# Fitting a nanobody to an NTF2 fold immunity protein

The site on this NTF2 fold immunity protein from Bacteroidota posed a mixed chemical problem. Its helices, strands and loops placed nonpolar side chains beside charged ones, with glycines leaving stretches of backbone exposed. A binder had to cover the greasy parts without stranding polar groups away from water. All structures and binding outcomes here came from computation, and none was measured.

Target sequence: MSKKETLVNPNPEIDGYISNAETAIKIAEAVWLPIYGEGIYNKKPFKAELKDSIWVVEGTVSPDKLGGAPYLRIQKKDGKILEVTHFQ

Starting nanobody (VHH) sequence: QVQLVESGGGLVQAGDSLRLSCAASGRTFTIEELGWFRQAPGKERERVASILVFSGSTDYADSVKGRFTISRDNAKRTLYLQMNTLKPEDTAVYYCAALDPRLKLYWGQGTQVTVSS

Computed backbone of the complex, before any changes:
């Protein structure tokens, strides 16, 4: 007879795993880095805004360099990546 | 890999015109944006002019608007900067830059422009 181990919810009151802007930004950096390289850190600061349970994360346009800012949309609930691109 | 080589710099008098060229060589990669930057002695490098490759939209530093014109010739893989009504404050090393779709910047080695009074 096998025993099943019960999974434990470490925080049952969390409304979505991507619970704050700082976490959304860290996920965005992890997604952006293999695509854009470390040059993304020239597009700081990164900011995140929650709109309709979707984190919108973007960098800052650098007036003294070419190119716009990186951009990402991610669902608050489960971290599903909805869009990865950059402004021109 | 993209290599950029600037040419056309030199010593000119205030009020003169000069045209810079930037030849691109190497493997064919999609280029998203091209631009000219300059760095005067003791100053930070600044953007002078840029052009988005697909739309053709251009942007200029306020200090050069109406005097400088960025353009390109895709067939020759060449970027130009037409500099009219040159002033001593335009004296700098001018750099060509290219941006690929992964936001990687490629730089030329620079060409000196010196404008005497």
């Amino acid at each position: 007879m096998s025993k099943k181990e019960t999974l434990v919810n470490p925080n049952p009151e969390i409304d979505g795993y991507i619970s704050n802007a700082e976490t959304a930004i860290k996920i965005a950096e992890a997604v952006w880095l293999p695509i854009y390289g470390e040059g993304i850190y020239n597009k700081k600061p990164f900011k995140a805004e929650l709109k309709d349970s979707i984190w919108v994360v973007e960098g800052t346009v650098s007036p003294d360099k070419l190119g716009g800012a990186p951009y990402l949309r991610i669902q608050k609930k489960d971290g599903k990546i909805l869009e990865v691109t950059h402004f021109q | 890999q993209v290599q950029l080589v600037e040419s056309g710099g030199g010593l000119v008098q205030a009020g003169d015109s000069l045209r810079l060229s930037c030849a691109a060589s190497g493997r064919t990669f999609t280029i998203e944006e091209l631009g000219w930057f300059r760095q005067a002695p003791g100053k930070e490098r600044e953007r002078v002019a840029s052009i988005l490759v697909f739309s053709g939209s251009t942007d200029y530093a306020d200090s050069v608007k109406g005097r400088f014109t960025i353009s390109r010739d895709n067939a020759k893989r060449t970027l130009y900067l037409q500099m009219n009504t040159l002033k001593p404050e335009d004296t700098a090393v001018y750099y060509c830059a290219a941006l690929d779709p992964r936001l990687k910047l490629y730089w030329g080695q620079g060409t000196q422009v010196t404008v005497s009074s």

Numbering ran sequentially along each chain, not by an antibody scheme. At the start, the binder's Glu33, Phe37, Leu99 and Leu105 gathered around the target's loop residue Leu66. Elsewhere, the binder's Arg102 and Leu103 reached the target's helical Ile35 and Tyr36, while its Glu32 and Leu52 met the target near His86 and Gln88.

A script chose the replacements, all in the binder. Each design was built on and compared with the reference, meaning the best design so far.

## Design 1: Arg102 to Pro

Arg102, in the CDR3 loop, had hydrogen-bonded to the backbone of the target's Ile35. With proline there, the nanobody was predicted to bind far worse. No reliable pose emerged. Proline cannot donate a hydrogen bond and restricts the backbone, and either effect could have mattered.

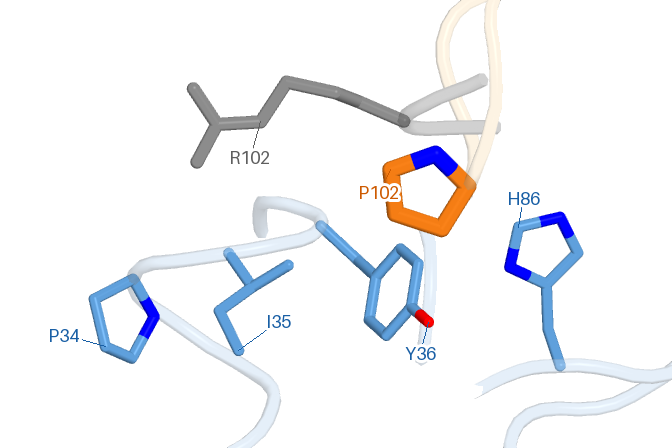
Arg102 to Pro, laid onto the earlier pose near the target's Ile35 and Tyr36, with the old side chain gray, the new one orange and target residues blue. Dashes in these pictures mark polar contacts in a single prediction; some don't hold up in repeat predictions, and the text doesn't count them.

## Design 2: Ser50 to His, Arg102 to Gly

Ser50, in CDR2, had only grazed the target's Leu66, while Arg102 bonded to the target's Ile35 backbone. Predicted binding was far worse, and the binder's position was uncertain. Losing arginine again was a plausible cause, though histidine's share could not be separated.

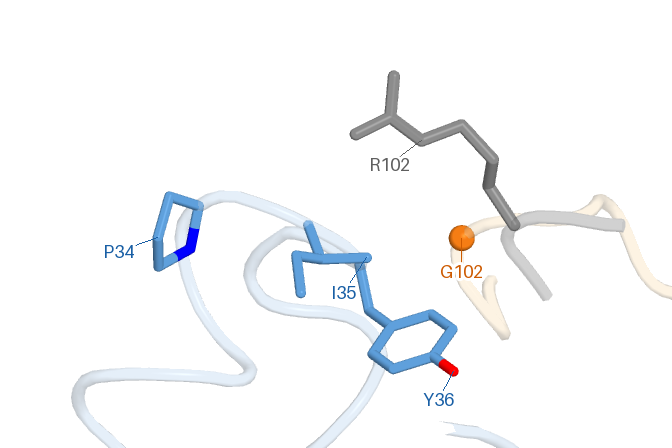
Arg102 to Gly beside the target's Pro34, Ile35 and Tyr36.

## Design 3: Leu103 to Phe, Lys104 to Asn

In CDR3, Leu103 had rested against the target's Tyr36 and His86, and Lys104 had no lasting contact. This design was predicted to bind better and became the reference.

Phe103 kept both partners, added the target's Gly39, Ile40, Lys43, Ala69 and Pro70, and bonded through its backbone to the target's Asn42. Asn104 merely brushed the surface. The broad, nonpolar ring probably filled the space between helix and strands more completely, although the two replacements were not separated here.

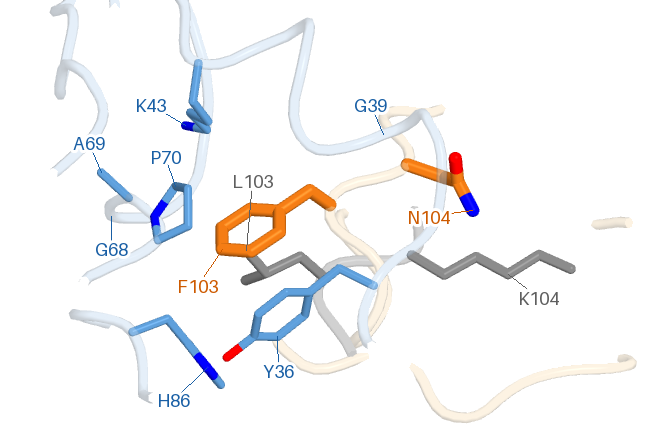
Leu103 to Phe and Lys104 to Asn, with the target's Tyr36, Gly39, Lys43, Pro70 and His86.

## Design 4: Leu99 to Pro

Leu99, also in CDR3, had leaned on the target's Leu66. Proline left predicted binding about the same, and the reference stood. Pro99 touched the target's Leu66 and Gly67, while the binder's framework contacts shifted along that loop. A compact nonpolar ring apparently served about as well as leucine.

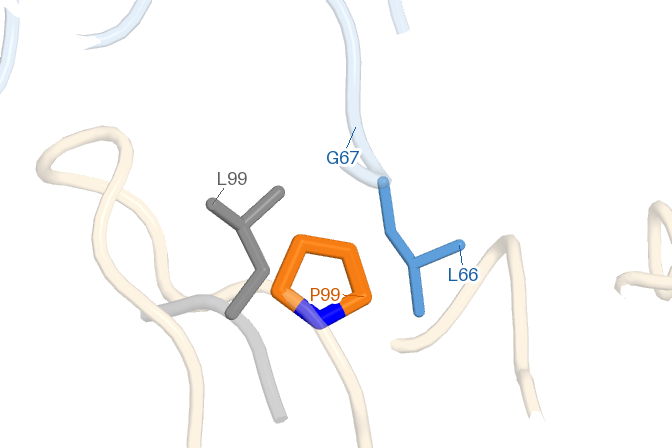
Leu99 to Pro next to the target's Leu66 and Gly67.

## Design 5: Phe103 to Tyr, Leu105 to Met

Phe103 had sat between the target's helix and strands, and CDR3's Leu105 against the target's Asn42, Lys65 and Leu66. The pair was predicted to bind worse.

Tyr103 hydrogen-bonded to the target's Gly68 backbone but lost the target's Ala69, Pro70 and Asn42. Met105 also lost that asparagine. The hydroxyl may have shifted the ring from its seat, but methionine could equally have contributed.

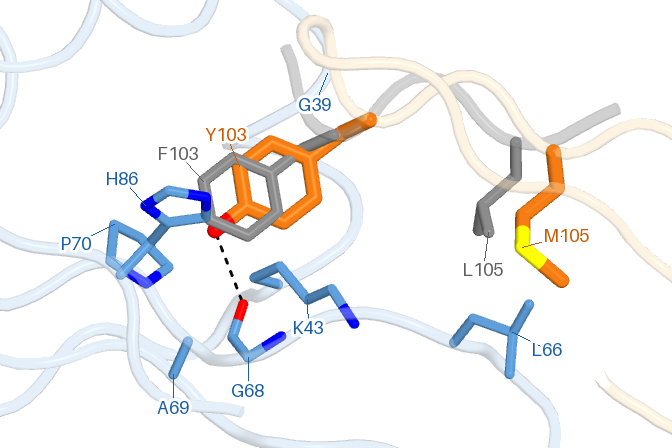
Phe103 to Tyr and Leu105 to Met, with the target's Leu66, Gly68, Ala69 and Pro70.

## Design 6: Ala98 to Trp, Phe103 to His

CDR3's Ala98 had scarcely reached the target's Leu66, whereas Phe103 lay against the target's Tyr36, Ile40 and their neighbours. The prediction was for far worse binding, with no dependable pose. Tryptophan might have crowded the loop's base, or histidine might have been too polar for phenylalanine's place.

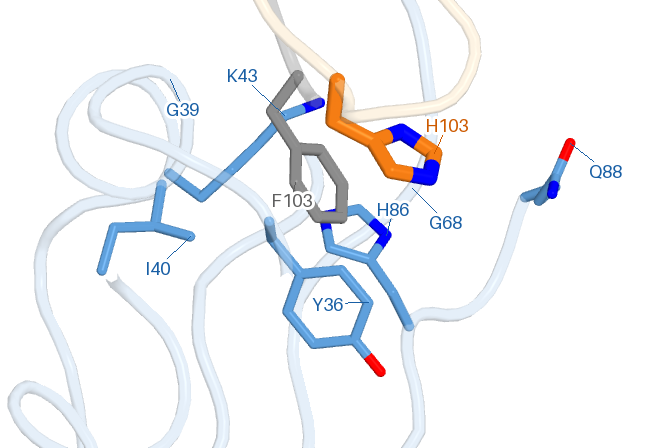
Phe103 to His among the target's Tyr36, Ile40, Lys43 and His86.

## Design 7: Leu99 to His, Pro101 to Trp

Leu99 had contacted the target's Leu66, and CDR3's Pro101 had just skimmed the target's Tyr36. Together the replacements were predicted to bind better, and both were carried forward.

His99 lay against the target's Lys43, Leu66 and Gly67 and hydrogen-bonded to the lysine. Trp101 settled against the target's Tyr36. Histidine can both pack and accept a hydrogen bond, while tryptophan offers a wide aromatic face, so either or both could have supplied the gain.

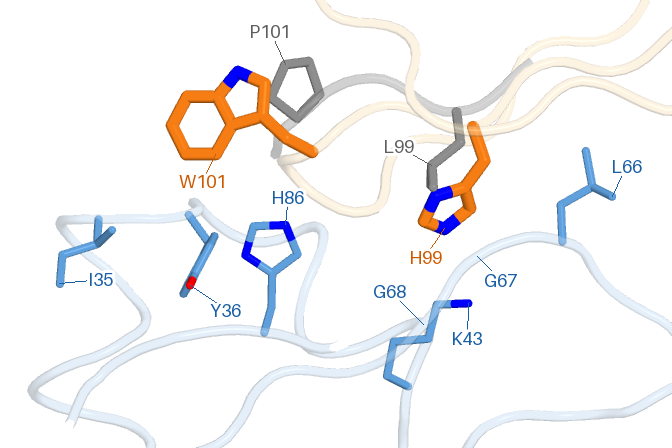
Leu99 to His and Pro101 to Trp, with the target's Tyr36, Lys43, Leu66 and Gly67.

## Design 8: Glu33 to Tyr, Arg102 to Thr

Glu33, in CDR1, had touched the target's Leu66 and bonded to its Gly67 backbone. Arg102 by now bonded to the backbones of the target's Ile35 and Tyr36. This combination was predicted to bind far worse.

Tyr33 and Thr102 still touched the target, but those hydrogen bonds were gone. Simple contact seemed a poor substitute for bonding to exposed backbone, though the loss could not be divided between the positions.

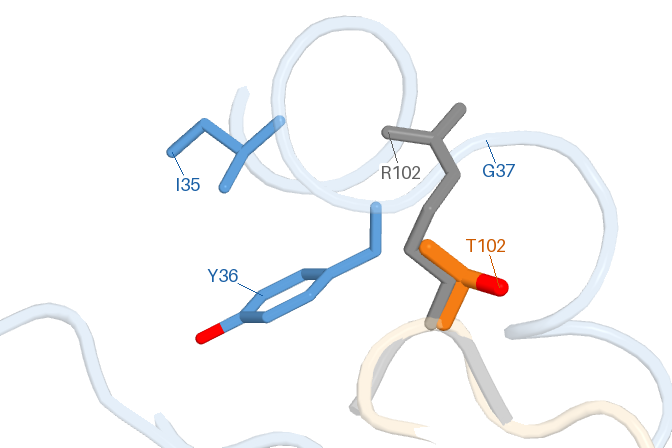
Arg102 to Thr near the target's Ile35, Tyr36 and Gly37.

## Design 9: Ala97 to Tyr, Phe103 to Asn

Ala97, at the base of CDR3, had lain at the edge of the target's Leu66, and Phe103 had spanned the target's Tyr36, Pro70 and His86. Far worse binding was predicted, and no pose could be trusted. Added bulk at 97 and a small polar amide at 103 were both plausible causes.

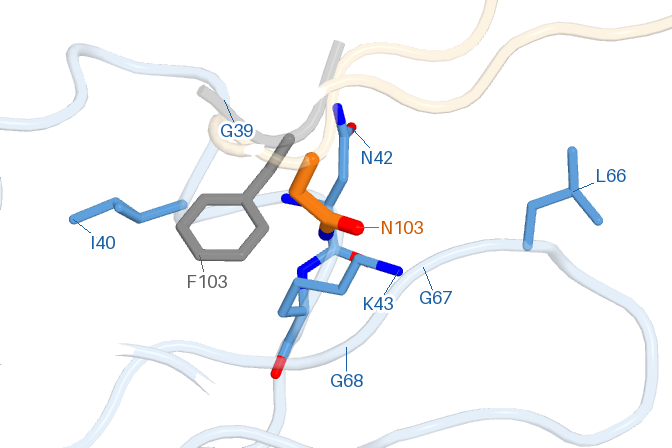
Phe103 to Asn, laid onto the earlier pose near the target's Gly39, Ile40, Asn42 and Lys43.

## Design 10: Glu33 to Leu, Leu34 to Tyr

Glu33 had bonded to the target's Gly67 backbone, while its CDR1 neighbour Leu34 hardly met the target's Leu66. The design was predicted to bind worse.

Leu33 touched the target's Leu66 and Gly67 without the hydrogen bond, and Tyr34 remained peripheral. A new bond from the binder's Glu32 to the target's Gln88 did not compensate. Losing the carboxylate may have mattered, as may tyrosine's effect on the binder's own packing.

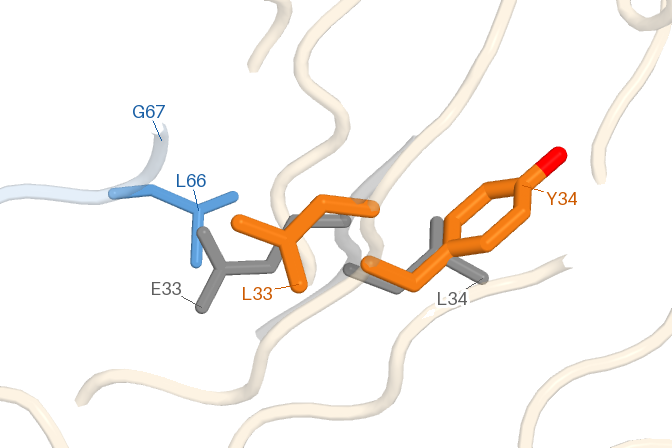
Glu33 to Leu and Leu34 to Tyr beside the target's Leu66 and Gly67.

## Design 11: His99 to Leu, Phe103 to Leu

His99 had bonded to the target's Lys43, and Phe103 had packed against that lysine and the surrounding helix and strands. Restoring both starting leucines gave worse predicted binding.

Leu99 kept only the target's Leu66, and Leu103 lost the target's Lys43, Gly68 and Ala69. The binder's Trp101 also left the target's Tyr36. The rings seemed to cover this surface better, though their separate contributions remained unclear.

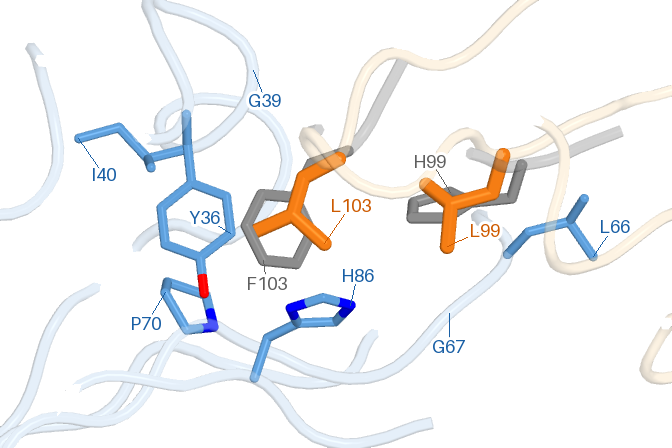
Phe103 to Leu and His99 to Leu, with the target's Tyr36, Ile40, Leu66 and Pro70.

## Design 12: Leu105 to Tyr

In the reference, Leu105 had rested on the target's Leu66 alone. Tyrosine was predicted to bind better, making this design the new reference.

Tyr105 packed against the target's Asn42, Lys65 and Leu66, and hydrogen-bonded to its Lys43 and the Leu66 backbone. The gain belonged to this single replacement, probably because a ring with a polar tip could preserve nonpolar contact while bridging helix and loop.

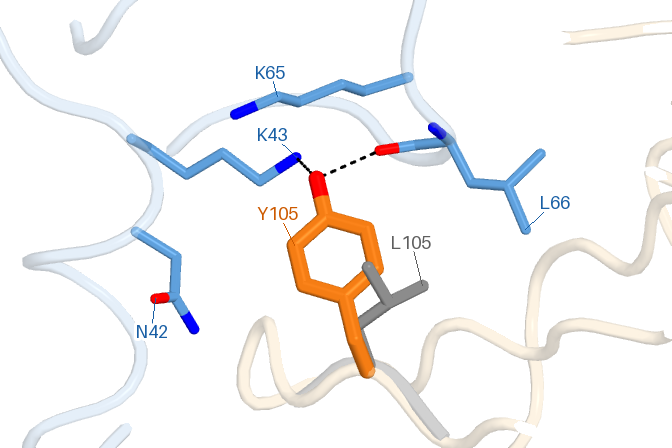
Leu105 to Tyr among the target's Asn42, Lys43, Lys65 and Leu66.

## Design 13: Ala97 to Gly, Arg102 to Ile

Ala97 had only brushed the target's Leu66, and Arg102 had bonded to the target's Ile35 and Tyr36 backbones. Predicted binding became far worse.

Ile102 still touched the target's Tyr36 but made neither bond, and the binder's Phe103 lost the target's Gly68. As with the other substitutes, arginine's long reach and hydrogen-bond donors were probably missed, though Gly97 might also have loosened the loop.

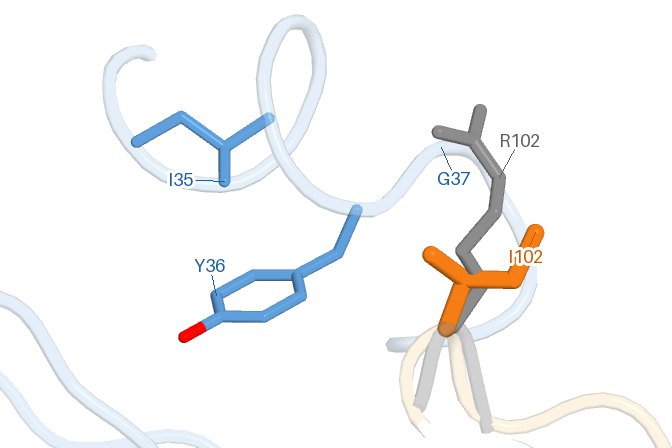
Arg102 to Ile near the target's Ile35, Tyr36 and Gly37.

## Design 14: Phe103 to Gln

Phe103 had reached from the target's helical Tyr36 and Ile40 across to its strands. Glutamine alone was predicted to bind far worse.

Gln103 gained a hydrogen bond to the target's Lys43 but lost the target's Gly68, Ala69, Pro70 and His86. The binder's Arg102 also lost its bond to the target's Ile35. The new polar contact apparently could not repay the lost nonpolar coverage.

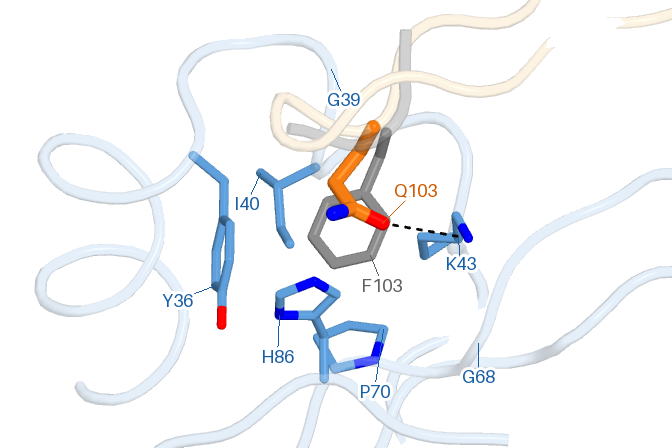
Phe103 to Gln, with the target's Tyr36, Lys43, Pro70 and His86.

## Design 15: Phe103 to Leu

Phe103's contacts had included the target's Gly68 and Ala69. With leucine as the only replacement, the binder was predicted to bind worse, though less severely than with glutamine.

Leu103 lost those two partners and retained the rest. This suggested that nonpolar character supplied part of what the position needed, and the ring's size and flat shape supplied more.

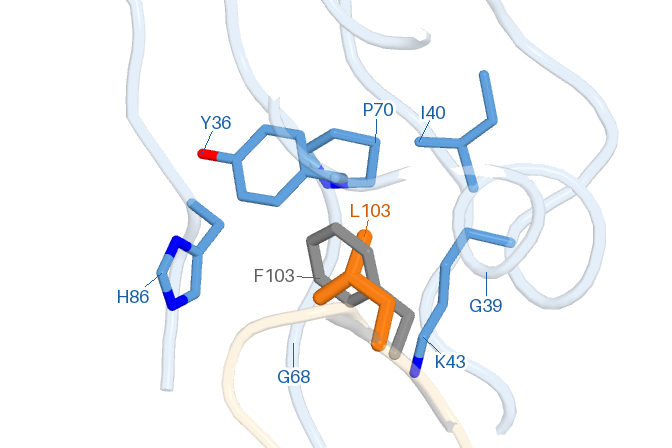
Phe103 to Leu, with the target's Tyr36, Ile40, Gly68 and Pro70.

## Design 16: Leu52 to Tyr, Phe103 to Asp

CDR2's Leu52 had lain against the target's Gln88, and Phe103 against its Tyr36, Ile40 and Pro70. The result was far worse predicted binding, without a credible pose. Burying a small charged group at 103 would probably be costly, but Tyr52's effect was unknown.

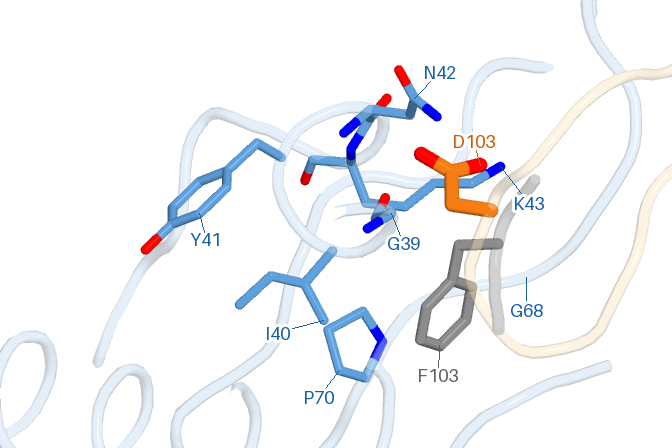
Phe103 to Asp, laid onto the earlier pose near the target's Ile40, Lys43 and Pro70.

## Design 17: Ala97 to Phe, His99 to Val

Ala97 had made marginal contact with the target's Leu66, and His99 had bonded to the target's Lys43. This design was predicted to bind far worse.

Phe97 now pressed on the target's Leu66, while Val99 kept the target's Leu66 and Gly67 but lost the lysine. The binder's Arg47 lost its bond to the target's Pro63 backbone. Crowding at 97, the missing histidine, or both could have been responsible.

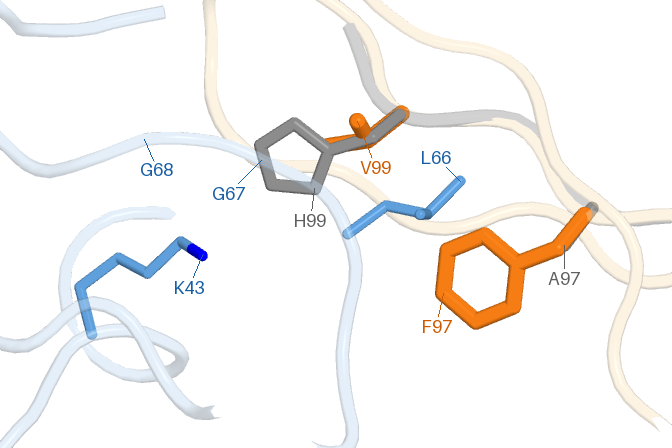
His99 to Val and Ala97 to Phe, with the target's Lys43, Leu66 and Gly67.

## Design 18: Ser50 to Glu, Phe103 to Leu

Ser50 had grazed the target's Leu66, and Phe103 had filled the space beside the target's Gly68 and Ala69. Binding was predicted to be far worse.

Leu103 again lost those two partners, and Glu50 hardly touched the target. The binder's Arg47 lost its bond to the target's Pro63, and its Trp101 left the target's Tyr36. Because Leu103 alone had cost less, Glu50 probably added to the penalty, though its own contacts did not explain how.

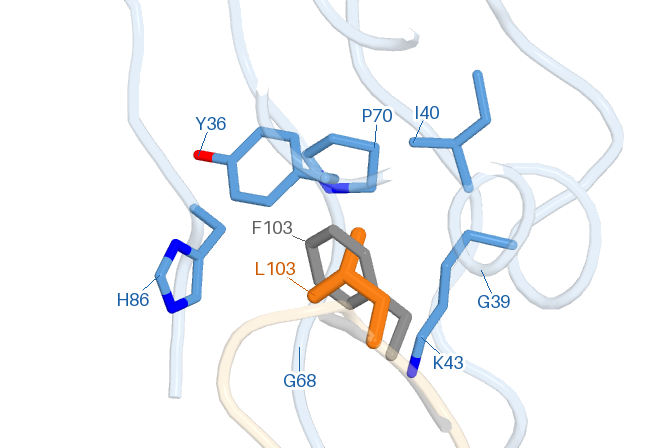
Phe103 to Leu, with the target's Tyr36, Lys43, Gly68 and His86.

## The best design

Design 12 was the best overall, predicted to bind far better than the start and with a confidently modelled interface. It carried Leu99 to His, Pro101 to Trp, Leu103 to Phe, Lys104 to Asn and Leu105 to Tyr, all in CDR3.

Final sequence: QVQLVESGGGLVQAGDSLRLSCAASGRTFTIEELGWFRQAPGKERERVASILVFSGSTDYADSVKGRFTISRDNAKRTLYLQMNTLKPEDTAVYYCAAHDWRFNYYWGQGTQVTVSS

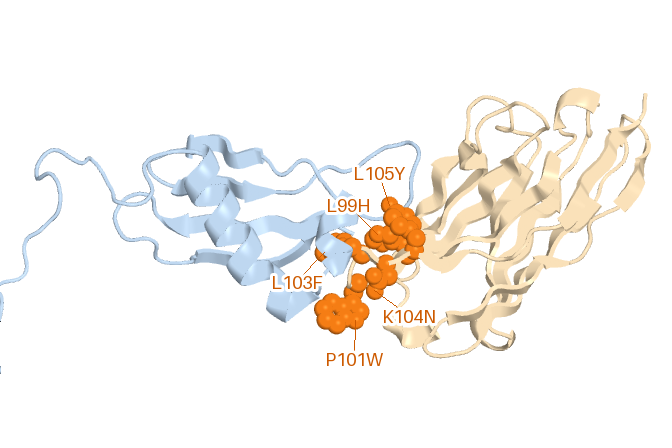
The whole final complex, with the target pale blue, the binder pale orange and side chains that differ from the start as orange spheres.

## What this target wants from a binder

The predictions favored a large, nonpolar ring at binder position 103, between the target's Tyr36, Ile40, Pro70 and His86. At 102 they favored arginine, bonding to the target's Ile35 and Tyr36 backbones. At 105 they favored tyrosine, linking the target's Lys43 and Leu66. The binder's His99, toward that lysine, and Trp101, against the target's Tyr36, were favored as a pair.

Around the target's Pro63 to Gly67 loop, the best model retained the binder's Glu33, Phe37 and Arg47. The binder's Glu32 and Leu52 held the edge at the target's His86 and Gln88. None of these was tested alone.

The predictions argued against smaller or polar residues at 103 and against giving up Arg102. Bulk at 97 or 98, larger residues at 50 and the loss of Glu33 also fared poorly, though only in combination with other replacements. Overall, the models favored aromatic coverage that preserved hydrogen bonds to the target's exposed backbone.